# Tuning a minibinder against an actinomycete ankyrin repeat protein

How do you grip a mostly helical surface where charged side chains are mixed in with leucines, alanines and exposed backbone? A binder has to match the charges, cover the nonpolar patches and satisfy hydrogen bonds all at once. That is the problem at this site on an ankyrin repeat domain-containing protein from Actinomycetes.

Target sequence: MGESQDGWTDVRSSVEHEDLPRLRDLLNAGGEVNEVYRGFPLLHHAIDTEADGALQTGEPLHVDVTAFLLARGADPKLKNQFGQDARAFAVARDHWLAVELIDGLAFERGG

Starting minibinder, 94 residues: GKPLGVYVRVLDVSEDDVILRVRFKKLGAVIVIRIPRKNGLKGAKSNIKVISYTRKKIKSFEDALKEFTPEVLKVIKEAYEKGVKEREEELKRQ

Predicted starting complex, target first:
């Protein structure tokens, strides 16, 4: 598990680059899906990266990394350093697909 | 025939499950599902576990399942099988 001195992980790098095959392999190898870096949960990072990608490139908004993390047990209730859970953060970023997907999370499912 | 407007991406293949994102272009909706590998798509809808869906377009977990018509299930099955095959080929190279 590659990790910088300040706690930035290869898991987080794979989210930043939207590299799902690498992210999958890293989580399978023991990476923490609910990691927090300087008050910034991994799920929030995915939402941020997806929103930034759409704004900067004009490409259609997608929700694939966020959906992957939710499917892997990312906790949408974790709060960033400003008290925002993933839904509140997605609203602030105008990531409407993520807002809607979080609202549609099926809470009845246990393992 | 007419294009179905349904696009499936395999997000993950684990030992136990395949995670897929199903995009319904006509509805403007996304449904995220988990399908176990043990029985795959045998039993069709009964093996599909809905993880989440775009809440504005889909009103309930049960309504999400109604979108999986036989035609949609065929697209899901093709994506599932391709994703599993690709993952198995990756593992052979390890």
């Amino acid at each position: 598990m590659g990790e910088s001195q300040d706690g930035w992980t290869d898991v987080r790098s794979s989210v930043e680059h939207e590299d799902l095959p690498r992210l999958r392999d890293l989580l399978n190898a023991g990476g923490e899906v609910n990691e927090v870096y300087r008050g910034f949960p991994l799920l929030h990072h995915a939402i941020d990266t997806e929103a930034d990608g759409a704004l900067q490139t004009g490409e259609p908004l997608h929700v694939d990394v966020t959906a992957f993390l939710l499917a892997r047990g990312a906790d949408p209730k974790l709060k960033n350093q400003f008290g925002q859970d993933a839904r509140a953060f997605a609203v602030a970023r105008d990531h409407w697909l993520a807002v809607e997907l979080i609202d549609g999370l099926a809470f009845e499912r246990g393992g | 025939g007419k294009p179905l407007g349904v696009y499936v991406r395999v997000l993950d293949v684990s030992e136990d499950d395949v995670i897929l994102r199903v995009r319904f272009k006509k509805l403007g909706a996304v449904i995220v599902i988990r399908i176990p590998r043990k029985n795959g798509l045998k039993g069709a809808k009964s093996n599909i576990k809905v993880i989440s869906y775009t809440r504005k377009k889909i009103k309930s977990f049960e309504d999400a399942l109604k979108e999986f018509t036989p035609e949609v299930l065929k697209v899901i099955k093709e994506a599932y099988e391709k994703g599993v095959k690709e993952r198995e080929e990756e593992l052979k190279r390890q």

All structures and binding outcomes here are computed, not measured. Each trial makes a mutation in the best design so far and is compared with that design.

## 1. R55W

Binder loop residue R55 lies against target D103 and G104 and shares a backbone hydrogen bond with E100. With tryptophan, predicted binding is reduced. The backbone bond and D103 contact survive, and binder K57 gains a salt bridge to target E100, but the G104 contact goes. A rigid ring probably follows this surface less well than a flexible chain.

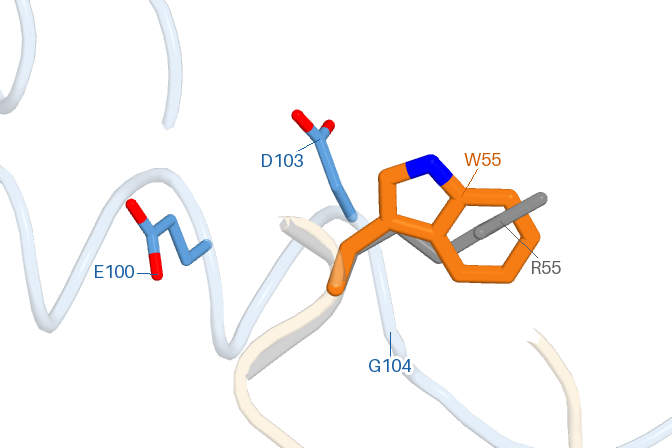
R55W beside target E100, D103 and G104, with the old side chain gray, the new one orange and target residues blue. The close-ups each come from a single predicted structure, whose polar contacts are dashed; only those that persist from model to model count as bonds in the text.

## 2. V30F

V30, on binder strand 3, only grazes target V63 and L101. Phenylalanine is predicted to impair binding severely. No reliable bound arrangement emerges, so crowding by the larger ring is only a guess.

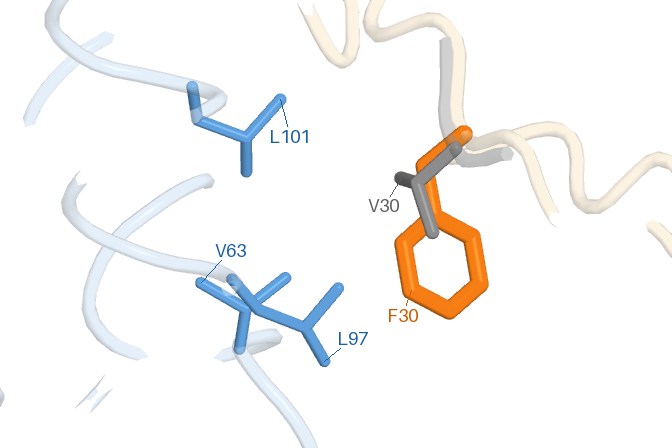
V30F with target V63, L97 and L101.

## 3. F61K

F61, in binder helix 1, makes no consistent contact with the target. Predicted binding is greatly improved, and F61K is carried forward. The lysine makes no consistent contact either, and binder D12 stops touching target R24. The contacts do not explain the gain.

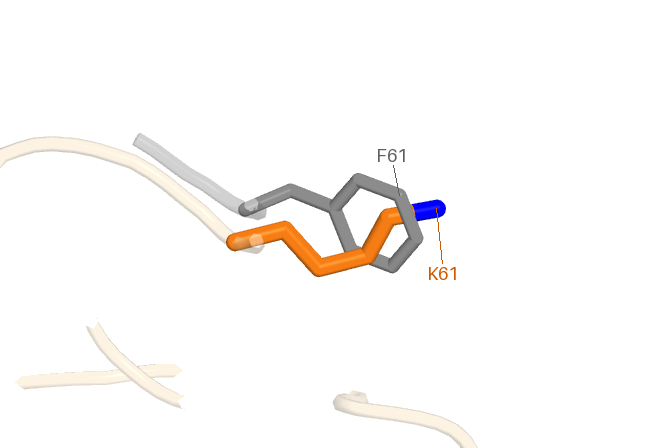
F61K, with no target residue near enough to draw.

## 4. R9L

On binder strand 1, R9 forms a salt bridge with target D64. Leucine reduces predicted binding. It still touches D64, but a hydrocarbon cannot pair with a carboxylate, which likely accounts for the loss.

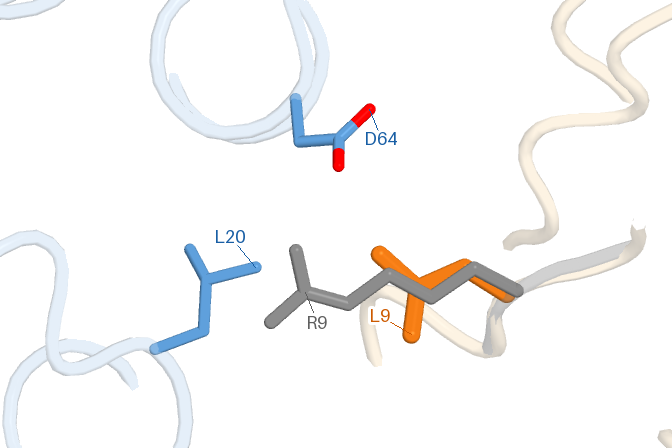
R9L with target L20 and D64.

## 5. R21Q

Binder R21 pairs with the same target aspartate, D64, from strand 2. Glutamine is predicted to impair binding. It hydrogen-bonds to D64, which suggests that a neutral polar partner is no substitute for a positive charge here.

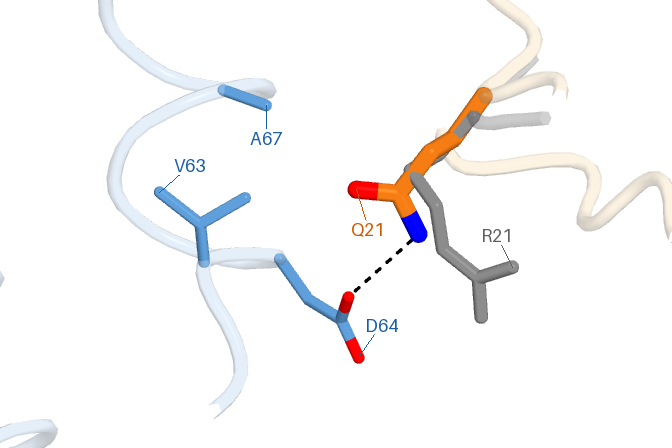
R21Q with target V63, D64 and A67.

## 6. R55N

Binder R55, with its backbone bond to target E100 and packing against D103 and G104, now becomes asparagine. Predicted binding is reduced. As with tryptophan, the G104 contact disappears, although binder T54 picks up target L101. Asparagine may be too short to cover the same surface.

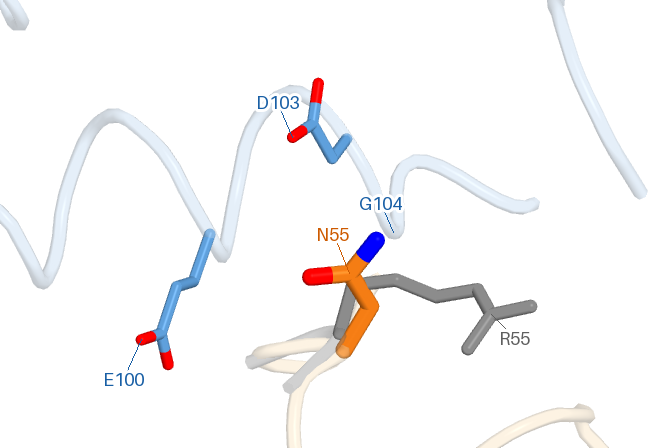
R55N with target E100, D103 and G104.

## 7. R55K

Lysine replaces the same binder arginine beside target E100, D103 and G104. Predicted binding is essentially unchanged, and R55 stays. Lysine preserves all these contacts, so the variants together suggest a preference for a long, flexible, positive side chain that reaches G104.

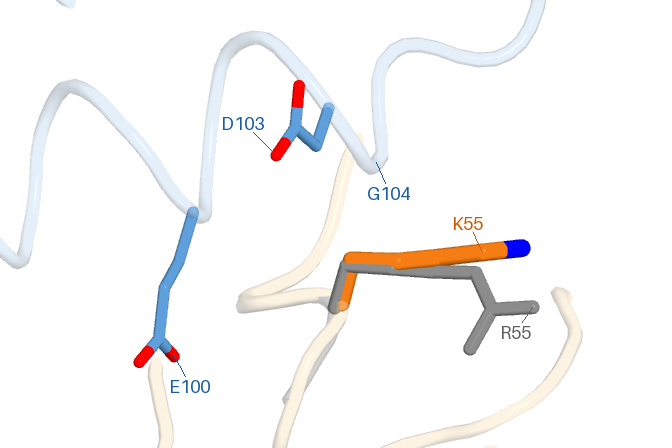
R55K with target E100, D103 and G104.

## 8. Y53L

Y53, on binder strand 4, rests on target G104. With leucine, predicted binding is sharply reduced. The new side chain merely brushes target E100, L101 and G104. Glycine leaves a flat stretch of helix exposed, which an aromatic ring probably covers better than a branched chain.

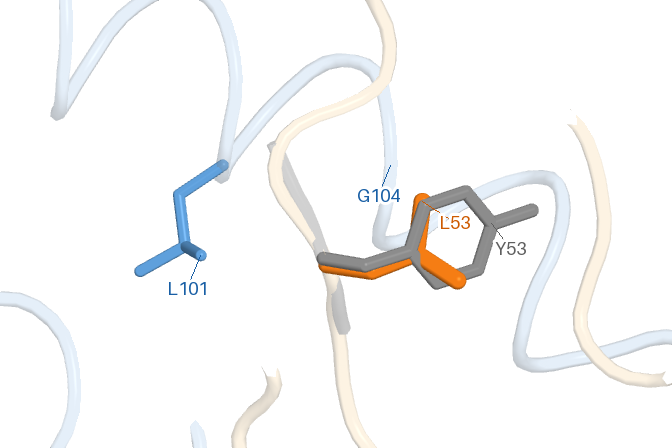
Y53L with target L101 and G104.

## 9. P3E

P3 sits in a binder loop without lasting target contact. Glutamate is predicted to improve binding, and it joins F61K in the best design so far. E3 also stays off the target, but binder Y53 now packs against and hydrogen-bonds to target E108, and binder K61 gains a backbone hydrogen bond to that residue. The benefit appears to be indirect.

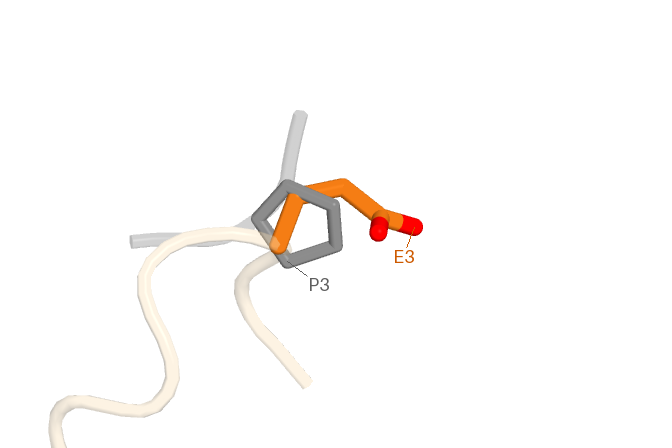
P3E, with no target residue close enough to show.

## 10. I19L

On binder strand 2, I19 sits against target A71. Leucine improves predicted binding and is kept. It touches the same alanine, while binder L11 loses contact with target A67 and F68. Moving the side chain's branch point may ease the fit, though the contacts offer no clear reason.

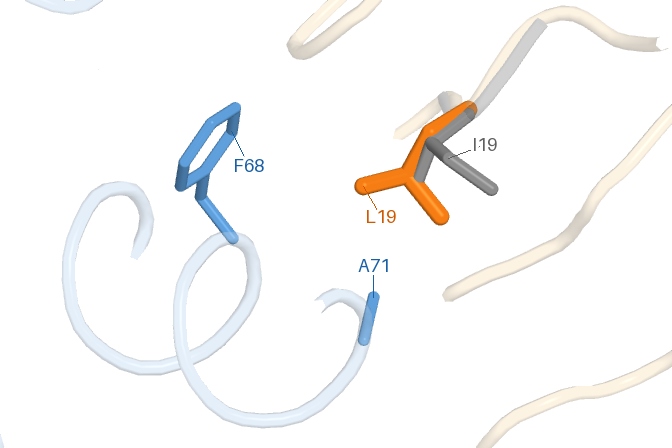
I19L with target F68 and A71.

## 11. K56Y

Binder loop residue K56 leans on target E100. Predicted binding is reduced with tyrosine. The packing remains, and both Y56 and binder R55 gain backbone hydrogen bonds to E100. Losing a positive charge near this glutamate may outweigh those additions.

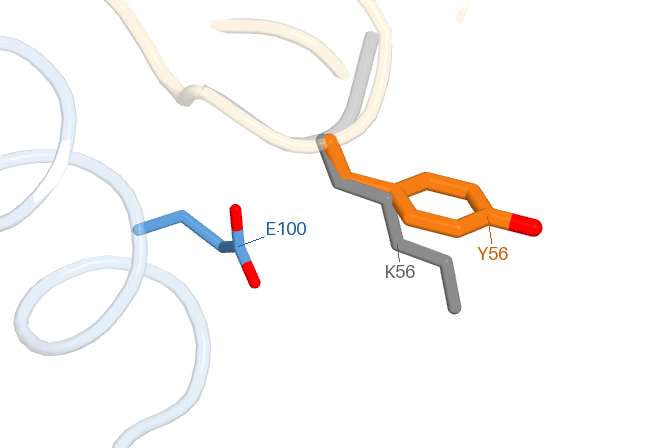
K56Y with target E100.

## 12. S52A

S52, on binder strand 4, nestles against target L101 and L105 and hydrogen-bonds to their backbone. Alanine leaves predicted binding about the same, so serine stays.

Alanine keeps the packing without the hydroxyl's bonds. Binder I51 and Y53 gain backbone hydrogen bonds to target A106 and G104, respectively. Meanwhile Y53 lets go of target E108, and target F107 trades binder R55 for I51. These changes may roughly cancel.

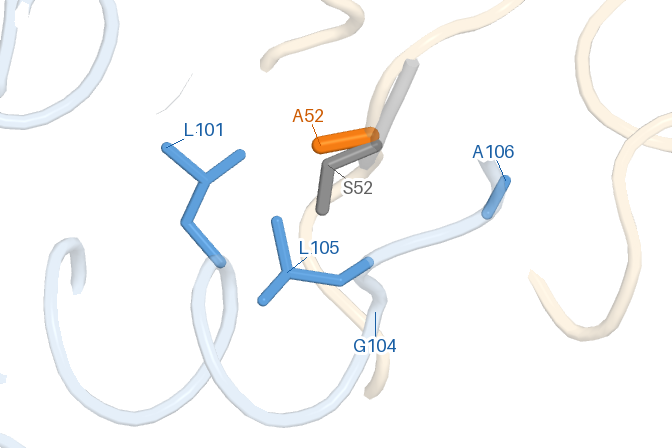
S52A with target L101, G104, L105 and A106.

## 13. R87Y

In binder helix 2, R87 forms a salt bridge with target D25 but also lies against the like-charged target R24. Predicted binding is effectively unchanged with tyrosine, which is not kept. It still touches R24, and removing an attraction and a repulsion together plausibly evens out.

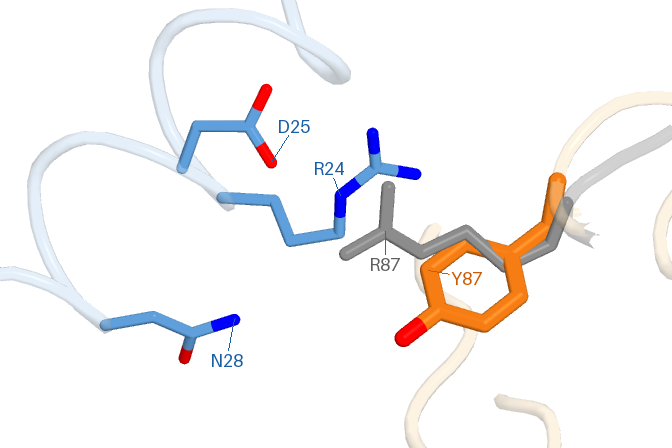
R87Y with target R24, D25 and N28.

## 14. Q94K

The binder's C-terminal Q94 makes only glancing contact with target D25. Lysine makes no appreciable difference to predicted binding, and Q94 stays. The contact remains marginal, perhaps because a chain end is too mobile to hold a salt bridge.

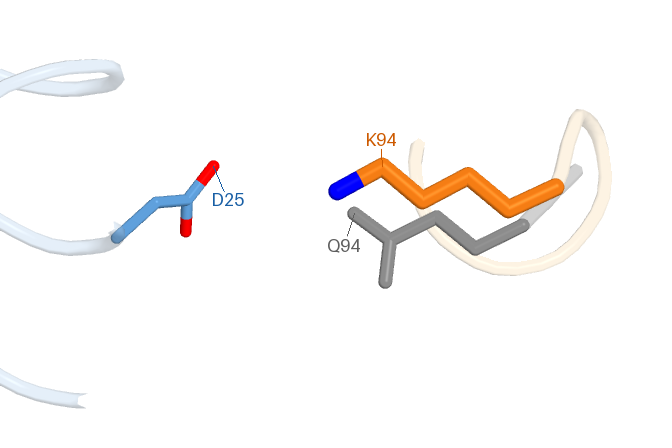
Q94K with target D25.

## 15. S52W

Binder S52, packed against and hydrogen-bonded to target L101 and L105, now becomes tryptophan. This is predicted to impair binding greatly.

The ring touches target L70, A71, L101, G104 and L105, and binder K61 gains a salt bridge to target E108. However, the serine's hydrogen bonds vanish, and binder L11, V32 and R34 lose their respective contacts with target L20, L101 and A71. Since alanine is tolerated, the likely cause is bulk that pries neighboring contacts apart.

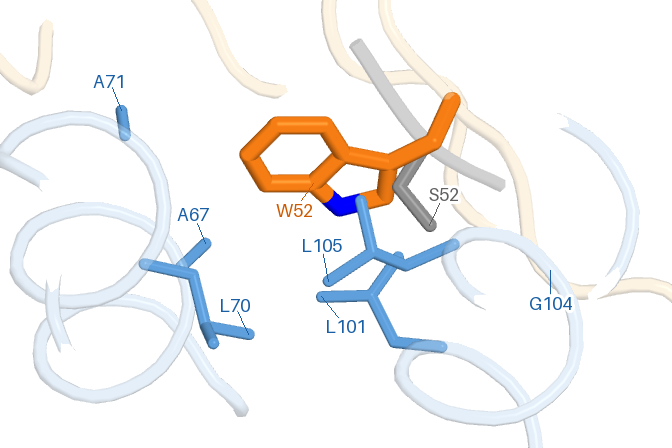
S52W with target A67, L70, A71, L101, G104 and L105.

## 16. V32W

V32, on binder strand 3, makes a nonpolar contact with target L101. Predicted binding is strongly reduced with tryptophan. The binder docks differently, with W32 against target W8, E16 and H45 and hydrogen-bonded to E16. The original interface probably has no room for the ring.

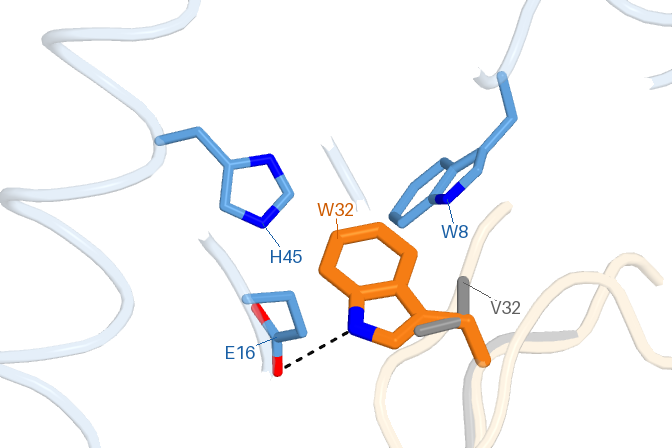
V32W with target W8, E16 and H45, the old binder overlaid on the new pose.

## 17. D12P

On binder strand 1, D12 touches target F68 and forms a salt bridge with R72. Proline is predicted to impair binding. The binder shifts to another pose, placing P12 against target F40 and F89. Proline removes both the charge and the backbone NH, so the lost pairing or a distorted strand could be responsible.

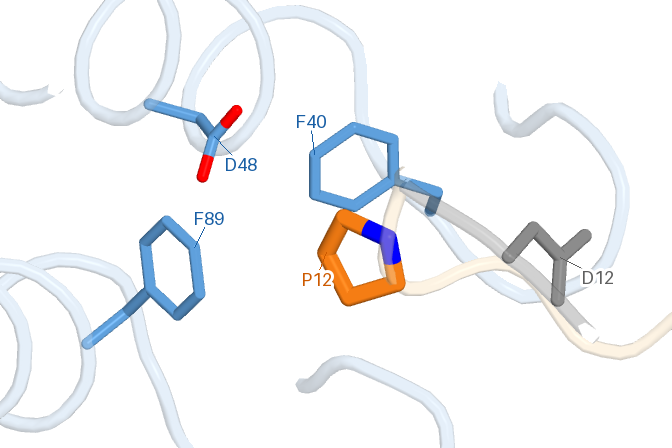
D12P with target F40, D48 and F89, the old binder overlaid on the new pose.

## The best design overall

The best design is P3E/I19L/F61K. Its predicted binding is greatly improved over the start, and its interface is modelled with confidence. In this complex, binder K61 also packs against target E108.

Final sequence: GKELGVYVRVLDVSEDDVLLRVRFKKLGAVIVIRIPRKNGLKGAKSNIKVISYTRKKIKSKEDALKEFTPEVLKVIKEAYEKGVKEREEELKRQ

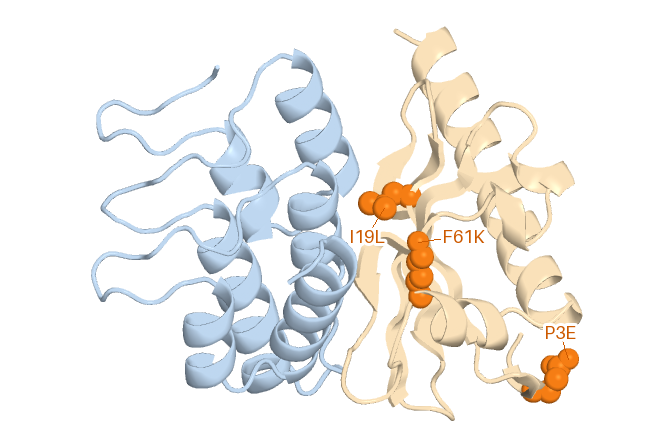
The final complex, with the target pale blue, the binder pale orange and the P3E/I19L/F61K side chains as orange spheres.

## What this target wants from a binder

The predictions favor matched charges: arginines at binder positions 9 and 21 for target D64, and probably aspartate at 12 for target R72. Along target E100 to G104, they favor arginine or lysine at binder position 55 and lysine over tyrosine at 56.

For packing, they favor leucine at binder position 19 against target A71, valine at 32 against L101, and tyrosine at 53 over G104 and E108. Binder position 52 does best small, with either serine or alanine. Lysine at 61 and glutamate at 3 are also favored, although neither has a steady target contact when introduced. The mutations tried at 87 and 94 make little difference.

The predictions argue against large aromatics at binder positions 30, 32 and 52, proline at 12, and neutral replacements for the positive residues facing target D64 and E100. Extra contacts at one position are a poor guide when they come at the expense of the surrounding interface.